# Reading an antibody interface with a DUF2249 protein

The starting design is an antibody Fv modelled against a DUF2249 domain-containing protein from Gammaproteobacteria.

Starting design: VH: EVQLVESGGGLVQPGGSLRLSCAASGFTIRDFNIHWVRQAPGKGLEWVASIYGETSRTYYADSVKGRFTISADTSKNTAYLQMNSLRAEDTAVYYCARDIWLTLDNYFEYWGQGTLVTVSS VL: DIQMTQSPSSLSASVGDRVTITCRASQSITNDLAWYQQKPGKAPKLLIYSASTLQSGVPSRFSGSRSGTDFTLTISSLQPEDFATYYCQQPGYGNVVTFGQGTKVEIK

Target: MSRPGELCCDVQDLPAPEPMNEVLKALEQIQPGGYVRMMHRMEPGPLYGVLRDMGYEYQIQLQGEAPFELMIYHKGDELALQRLAQAYGDLER

The two are predicted to dock like this:
């Protein structure tokens, strides 16, 4: 059963630049209270600037199903934050 | 034009320390990852460390963990590698590198010219 | 850590030859592999990323392919400027980067 508000975006097997493209597409789909769970092979350094410029925030999970997971939500979305805390507890950043 | 320029290499005794610099131009290091890759004389490439500019998260090869510290100063657009407790096997040319734009992987698109570190009595 | 094993360690070839270099990963890395060219005294140059995508400005005689955990770099018609050492790289599964040990391509 999927977690409330979670849109899973598994890009572990996608060649560059498709991981970036798929994450941005997933972000267009989330609603208030939603977040994207990006599942990636490594920390996605170039993505952070794009997220900041578009008004997103994120939290990091290093020991999930993928080697690096990024939970991405709109800045100021308190319901998304509540759902993340319930599902994952305290995450980094 | 993207450029990376390493400096700070030299001769040092075992147990000594050096700090390498990687001056970046043509991009803002906060928005990218900076990596150090070394190459011992006549040997292959070995990744050493990475720093993610936005988060300041760092990752290290096991061979250097606890002895080397990668850092960045975004106001100077410069990354650093502080190397402590140096050993003969740390003798190498040290390159800094930047990942490819729009990929979320550490494919090293830009490299500096390298700086030589020699650890010898 | 994921180990990358290249073969051969060196080869001799003539201008115009087809050259094939292989790289094997110790576990699945999907398409997550790059190839670099390095000439003596120079920094490495990225040729191919994501197993088969040519970096901008790289001649089309270079190609990459994958079969399971085996990756191949092919130079279809070797040119004088292609005599160099070639490295494969997995770019950070689990945030740890590893290179193959290199393959030196020498003039026959």
């Amino acid at each position: 059963m999927s977690r409330p508000g979670e849109l899973c975006c598994d890009v572990q097997d996608l060649p560059a630049p498709e991981p970036m493209n798929e994450v941005l597409k997933a972000l267009e789909q989330i609603q208030p209270g939603g977040y994207v769970r990006m599942m990636h092979r490594m920390e996605p350094g170039p993505l952070y600037g794009v997220l900041r410029d578009m008004g997103y925030e994120y939290q990091i999970q290093l020991q999930g199903e993928a080697p690096f997971e990024l939970m991405i939500y709109h800045k100021g979305d308190e319901l998304a934050l509540q759902r993340l805390a319930q599902a994952y507890g305290d995450l980094e950043r | 034009e993207v450029q990376l320029v390493e400096s700070g290499g030299g001769l040092v005794q075992p147990g000594g320390s050096l700090r390498l610099s990687c001056a970046a131009s043509g991009f803002t290091i906060r928005d990218f990852n900076i990596h150090w890759v070394r190459q011992a004389p006549g040997k292959g490439l070995e990744w050493v460390a990475s720093i993610y500019g936005e988060t300041s998260r760092t990752y290290y090869a096991d061979s250097v963990k606890g002895r080397f510290t990668i850092s960045a100063d975004t106001s100077k657009n410069t990354a650093y590698l502080q190397m402590n407790s140096l050993r003969a096997e740390d003798t190498a040319v040290y390159y800094c590198a930047r990942d490819i734009w729009l990929t979320l992987d550490n494919y090293f698109e830009y490299w500096g010219q390298g700086t030589l570190v020699t650890v010898s009595s | 850590d994921i180990q990358m094993t290249q073969s051969p360690s060196s080869l001799s070839a003539s201008v115009g030859d087809r050259v094939t270099i292989t790289c094997r990963a110790s576990q699945s890395i999907t398409n997550d592999l790059a190839w670099y060219q390095q000439k003596p005294g120079k920094a490495p140059k990225l040729l191919i990323y994501s197993a088969s995508t040519l970096q901008s400005g790289v001649p089309s005689r270079f190609s990459g392919s994958r079969s399971g955990t085996d990756f191949t770099l092919t130079i279809s018609s070797l040119q004088p400027e292609d005599f160099a050492t070639y490295y494969c790289q997995q770019p950070g599964y689990g945030n740890v980067v590893t290179f193959g040990q290199g393959t030196k391509v020498e003039i026959k």

Numbering is sequential along each chain. Antibody residues carry VH or VL; unprefixed residues are the target's.

VH Leu104 sits among Pro19, Met20, Pro44, Pro46 and Leu47. Around this nonpolar patch, VH Asp31 and VH Glu54 pair with Arg52, the CDR-H2 loop gathers around Glu43, and VH Asp105 and VL Asp32 pair with Arg41.

All structures and outcomes here are computational predictions, not measurements. Each candidate is built on, and compared with, the best design so far, the incumbent.

## Tyrosine in place of VH Asp31, arginine in place of VH Tyr52, tryptophan in place of VL Tyr93

VH Asp31 pairs with Arg52, VH Tyr52 rests against Glu43 and Gly45, and VL Tyr93 meets Arg41 and Pro67. In brief, the prediction is much worse. No reliable pose emerges; losing a salt bridge while adding bulk may contribute.

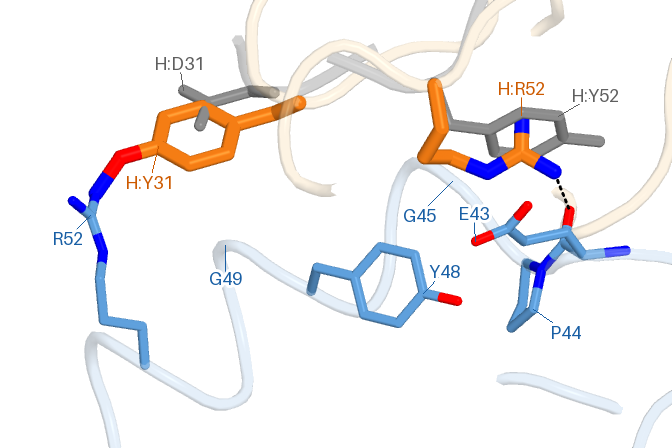
VH Tyr52 to arginine and VH Asp31 to tyrosine (old gray, new orange), with target Glu43, Gly45 and Arg52 in blue. Each close-up shows one of several predicted models, with close polar atoms joined by dashes; the description keeps to bonds found in a majority of the models.

## Tyrosine in place of VH Leu104, glutamate in place of VL Asp32

The leucine occupies the nonpolar patch, and the aspartate pairs with Arg41. The computed binding outlook is negative. The pose is uncertain, though tyrosine may fit the patch poorly.

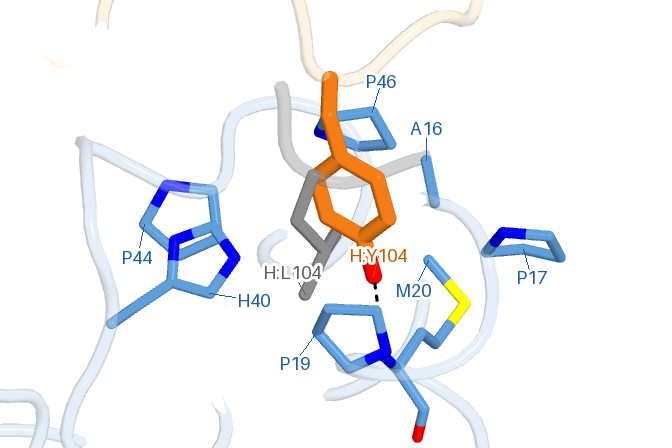
Tyrosine at VH 104, with Pro19, Met20 and Pro44.

## Methionine in place of VH Leu104, asparagine in place of VL Gly92

The leucine sits in its patch, while the glycine grazes Arg41 and Met42. Judged against the incumbent, the modelled hold is looser. Without a dependable pose, the cause remains open.

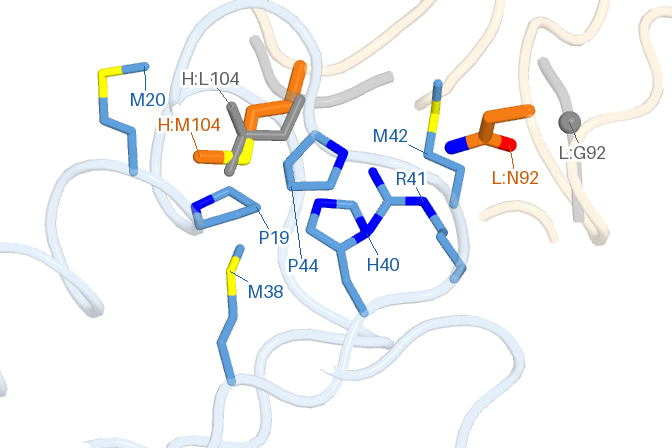
Methionine at VH 104 and asparagine at VL 92, with Met20, Arg41 and Met42.

## Glutamate in place of VH Asp99, tryptophan in place of VH Leu102

Both are peripheral CDR-H3 residues, the aspartate near Pro46 and the leucine near Pro17 and Met20. This candidate is predicted to bind far better and becomes the incumbent. VH Glu99 now presses against Pro46, plausibly through its extra reach, and VH Trp101 gains Met20. VH Trp102 itself makes little contact, so any contribution may come through loop shape.

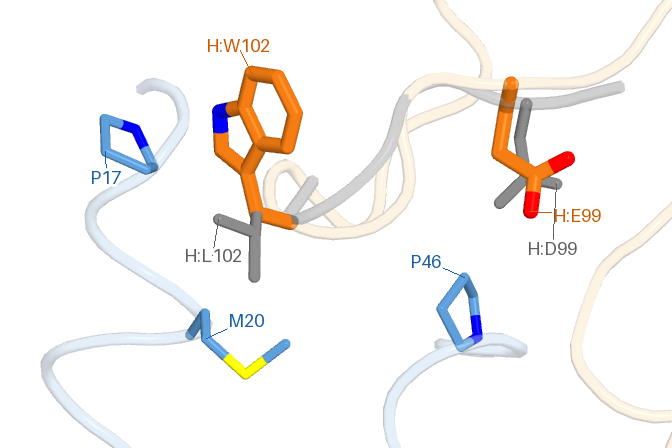
Tryptophan at VH 102 and glutamate at VH 99, with Pro17, Met20 and Pro46.

## Glutamate in place of VH Leu104, aspartate in place of VH Asn106

Besides filling its patch, the leucine now hydrogen-bonds to His40 through its backbone; the asparagine skims Met42. Predicted affinity falls sharply. VH Glu104 hydrogen-bonds to His40 but misses Leu47, and neighbouring loop residues lose Pro46. Burying charge among nonpolar groups is probably costly.

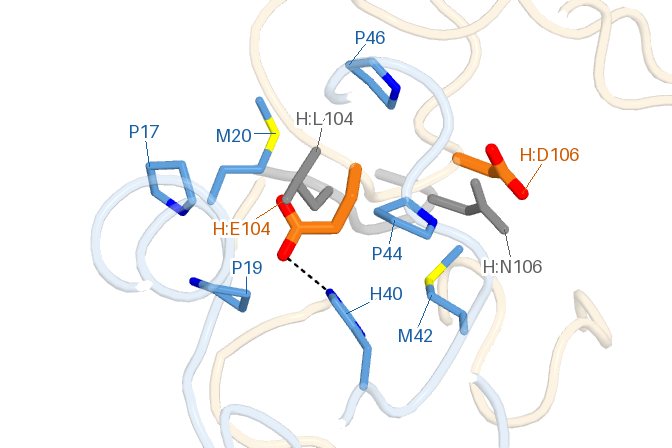
Glutamate at VH 104 and aspartate at VH 106, with Met20, His40 and Met42.

## Methionine in place of VH Arg57, lysine in place of VH Tyr59

The arginine forms salt bridges with Glu43 and Glu92, and the tyrosine hydrogen-bonds to Glu43. This candidate is expected to be a much weaker binder. Methionine touches Glu43 and Leu62, while lysine finds no lasting partner, likely leaving the target's acids poorly satisfied.

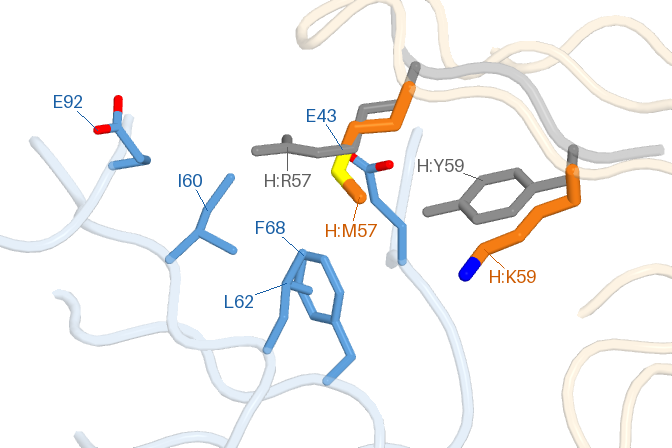
Methionine at VH 57 and lysine at VH 59, with Glu43, Leu62 and Glu92.

## Tryptophan in place of VH Tyr59, glutamate in place of VL Pro91

The tyrosine bonds to Glu43; the proline brushes Met42. In a word, the prediction is worse. VL Glu91 gains a salt bridge to Arg41, but tryptophan, lacking the hydroxyl, loses the Glu43 bond, which may matter more.

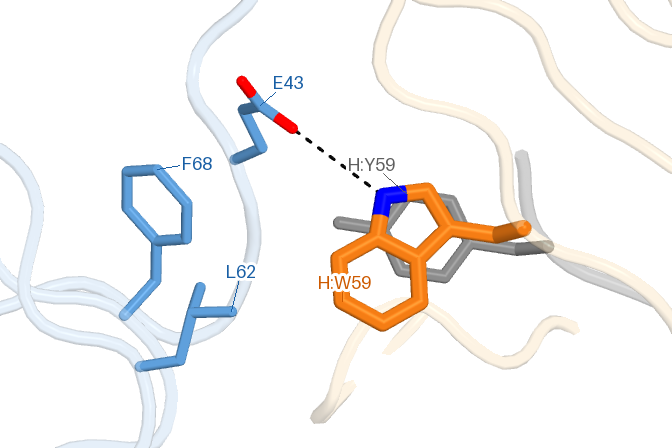
Tryptophan at VH 59, with Glu43, Leu62 and Phe68.

## Alanine in place of VH Asn33, arginine in place of VL Gly92, asparagine in place of VL Gly94

VH Asn33 grazes Gly45 and Pro46, VL Gly92 skims Arg41 and Met42, and VL Gly94 bonds backbone to backbone with Arg41. The computed outlook is positive, and all three replacements carry forward. VL Arg92 pairs with Asp13, VL Asn94 hydrogen-bonds to Gln63, and VH Tyr52 gains a bond to the Glu43 backbone. The alanine makes no steady contact. The new bonds may outweigh repulsion between VL Arg92 and Arg41.

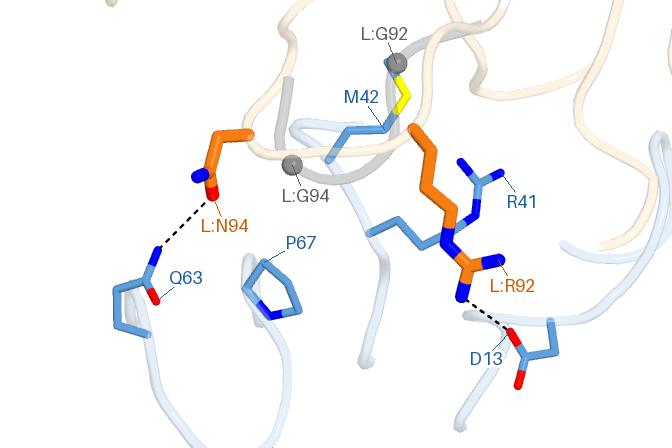
Arginine at VL 92 and asparagine at VL 94, with Asp13, Arg41 and Gln63.

## Phenylalanine in place of VH Leu104, glutamine in place of VL Asn95

The leucine fills its patch; the asparagine touches Met42 and bonds to the Glu43 backbone. The predicted grip loosens. Phenylalanine reaches Val23 and Met38 but gives up Pro46 and the His40 bond, while glutamine loses the Glu43 bond. Extra size may spoil hydrogen-bond geometry.

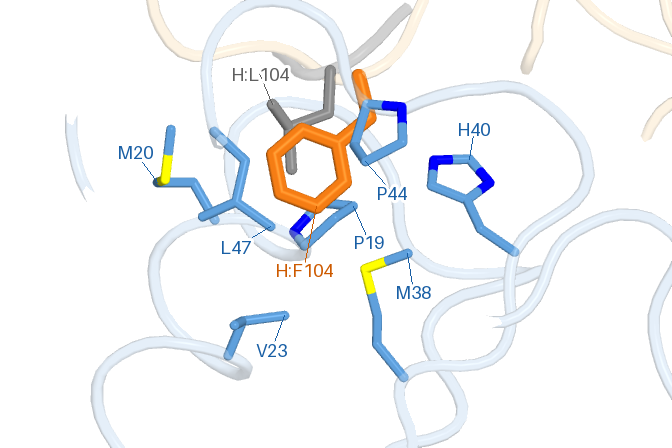
Phenylalanine at VH 104, with Val23, Met38 and His40.

## Tyrosine in place of VH Phe32, asparagine in place of VH Arg57, isoleucine in place of VH Trp101

Both original rings touch Pro46, the tryptophan also meets Met20, and the arginine pairs with Glu92. This candidate is predicted to bind far worse. VH Asn57 bonds to Glu43, which apparently cannot offset the lost salt bridge and ring contacts.

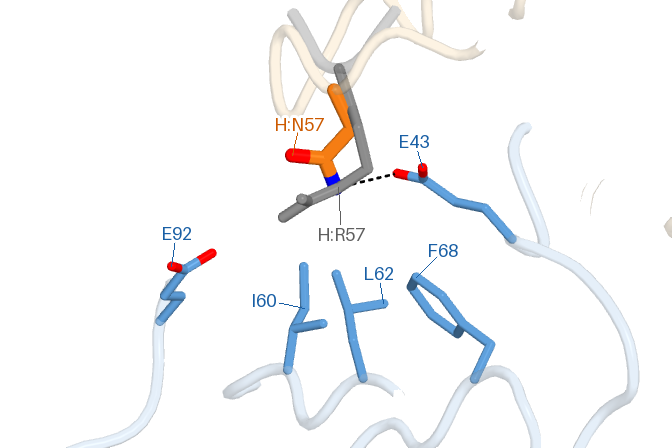
Asparagine at VH 57, with Glu43 and Glu92.

## Tryptophan in place of VH Tyr52, glycine in place of VH Glu99, histidine in place of VH Leu104

The tyrosine bonds to the Glu43 backbone, the glutamate touches Pro46, and the leucine occupies its patch. Computed affinity drops steeply. Placement is unreliable; a polar ring in the patch and a floppier loop are possible causes.

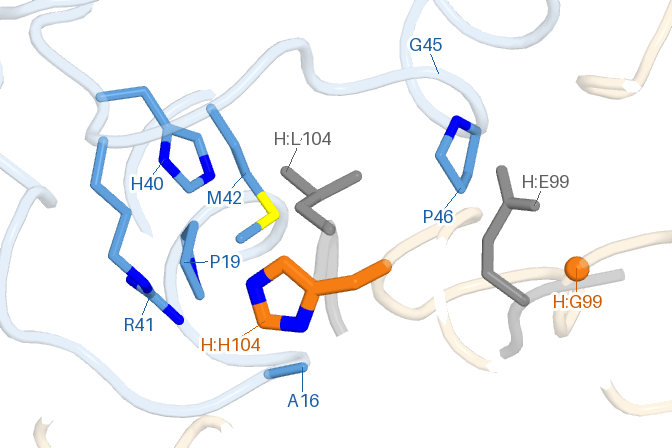
Histidine at VH 104 and glycine at VH 99, with Pro19, His40 and Pro46.

## Tyrosine in place of VL Pro91, lysine in place of VL Arg92

The proline hardly reaches Arg41 and Met42; the arginine pairs with Asp13 and leans on Arg41. This candidate is a stronger predicted binder and becomes the incumbent. Lysine keeps the salt bridge, and both new residues hydrogen-bond to Arg41 through their backbones. Removing proline's constraint may let CDR-L3 settle more favorably.

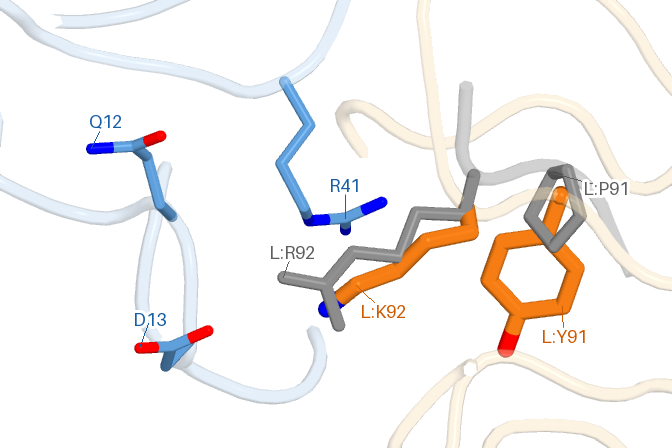
Lysine at VL 92 and tyrosine at VL 91, with Gln12, Asp13 and Arg41.

## Leucine in place of both VH Phe32 and VH Arg57, arginine in place of VH Ile100

The phenylalanine rests on Pro46, which the isoleucine only grazes, and VH Arg57 pairs with Glu43 and Glu92. Put briefly, the prediction is far worse. VH Leu32 keeps Pro46 and VH Leu57 reaches Phe68, but both salt bridges vanish, a likely cost.

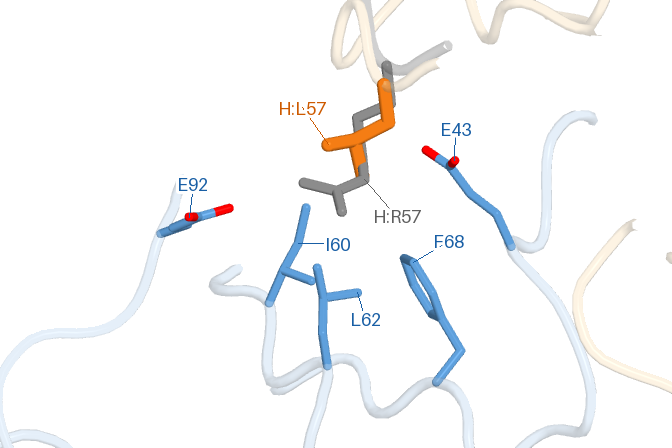
Leucine at VH 57, with Glu43, Phe68 and Glu92.

## Aspartate in place of both VH Glu54 and VL Lys92, glutamate in place of VH Arg57

VH Glu54 engages Arg52, Tyr48 and Tyr58, the lysine pairs with Asp13, and the arginine with Glu43 and Glu92. The computed outlook is strongly negative. No trustworthy pose results, but acids facing acids would plausibly repel.

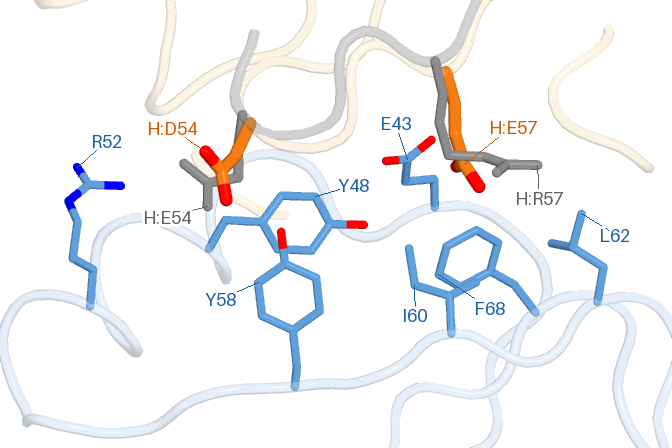
Aspartate at VH 54 and glutamate at VH 57, laid onto the earlier design's pose, with Glu43, Arg52 and Tyr58.

## Proline in place of VH Leu104, aspartate in place of VL Lys92

The leucine holds its patch and His40; the lysine holds Asp13 and Arg41. The modelled hold is far looser. Proline loses Pro46, Leu47 and the His40 bond, while aspartate merely brushes Arg41. Both sites probably suffer.

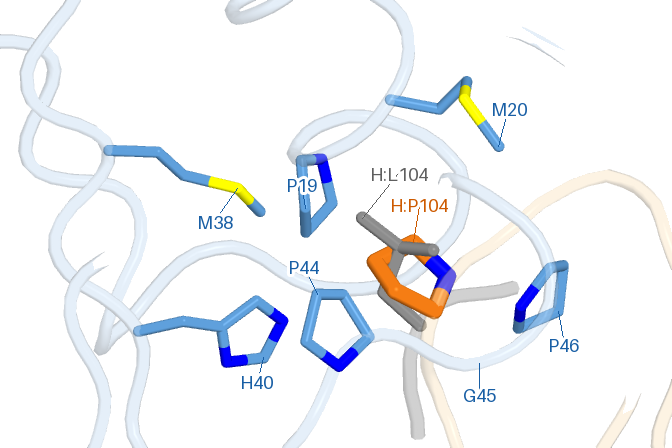
Proline at VH 104, with Pro19, His40 and Pro46.

## Asparagine in place of VH Tyr59, arginine in place of VH Leu104

The tyrosine bonds to Glu43, and the leucine lies in its patch. This candidate is expected to bind much worse. Its pose is unresolved, though a long, charged side chain likely suits the patch badly.

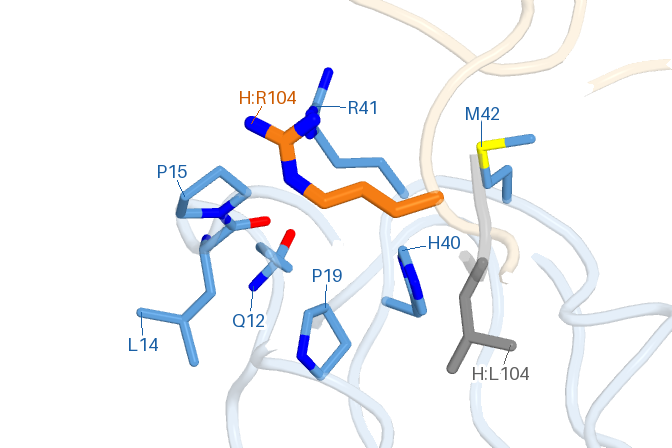
Arginine at VH 104, with Pro19, His40 and Arg41.

## Proline in place of VH Trp102, glycine in place of VL Lys92

The tryptophan now lies against Ala16 and Pro17; the lysine engages Asp13 and Arg41. Predicted affinity falls. Both replacements make only glancing contact, and VH Arg57 loses its Glu43 salt bridge, suggesting effects beyond the edited sites.

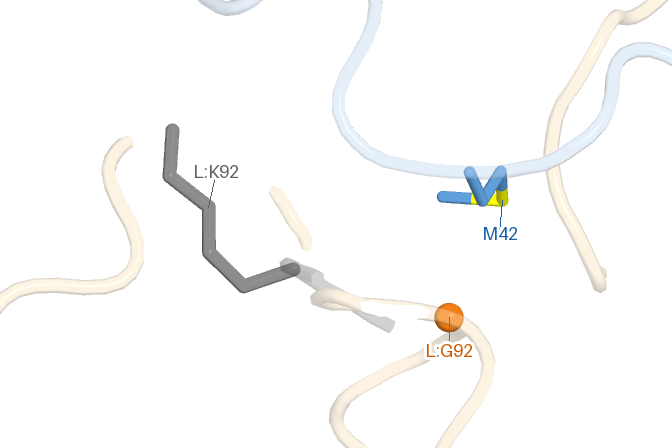
Glycine at VL 92, with Met42 and the old binder laid onto the new pose.

## Leucine in place of VH Tyr52, asparagine in place of VH Tyr59, arginine in place of VH Leu104

Both tyrosines hydrogen-bond to Glu43, and VH Leu104 fills its patch. Set against the incumbent, this is a far weaker predicted binder. The model cannot place it securely; lost bonds and misplaced charge may both contribute.

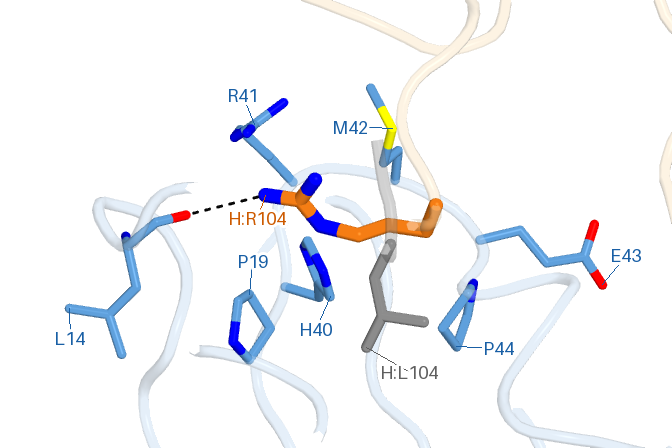
Arginine at VH 104, with Pro19, His40 and Pro44.

## The final design and what the target wants

The best design, predicted to bind far better than the start, carries VH Ala33, VH Glu99, VH Trp102, VL Tyr91, VL Lys92 and VL Asn94.

Final design: VH: EVQLVESGGGLVQPGGSLRLSCAASGFTIRDFAIHWVRQAPGKGLEWVASIYGETSRTYYADSVKGRFTISADTSKNTAYLQMNSLRAEDTAVYYCAREIWWTLDNYFEYWGQGTLVTVSS VL: DIQMTQSPSSLSASVGDRVTITCRASQSITNDLAWYQQKPGKAPKLLIYSASTLQSGVPSRFSGSRSGTDFTLTISSLQPEDFATYYCQQYKYNNVVTFGQGTKVEIK

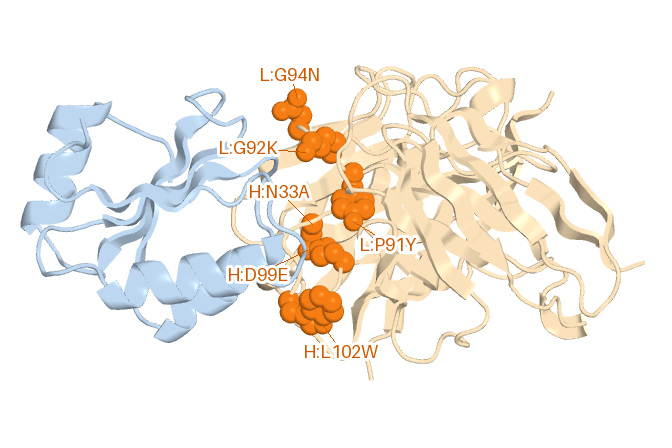
The final complex, target pale blue and antibody pale orange, with side chains changed from the start as orange spheres.

Replacements always come in groups here, so individual roles are inferred. The predictions favor leucine at VH 104 in the nonpolar patch: every candidate replacing it fares worse, even with another hydrophobic residue. Nearby, they favor glutamate at VH 99 together with tryptophan at VH 102.

Around Glu43, they favor arginine at VH 57 and hydrogen-bonding tyrosines at VH 52 and VH 59. In CDR-L3, they favor a positive side chain at VL 92 facing Asp13, with backbone bonds to Arg41. The best design also retains acids facing Arg41 (VH 105, VL 32) and Arg52 (VH 31, VH 54).

They disfavor charge or rings at VH 104, acids opposite the target's acids, and trading away the bonds to Glu43 and Glu92 for contact elsewhere.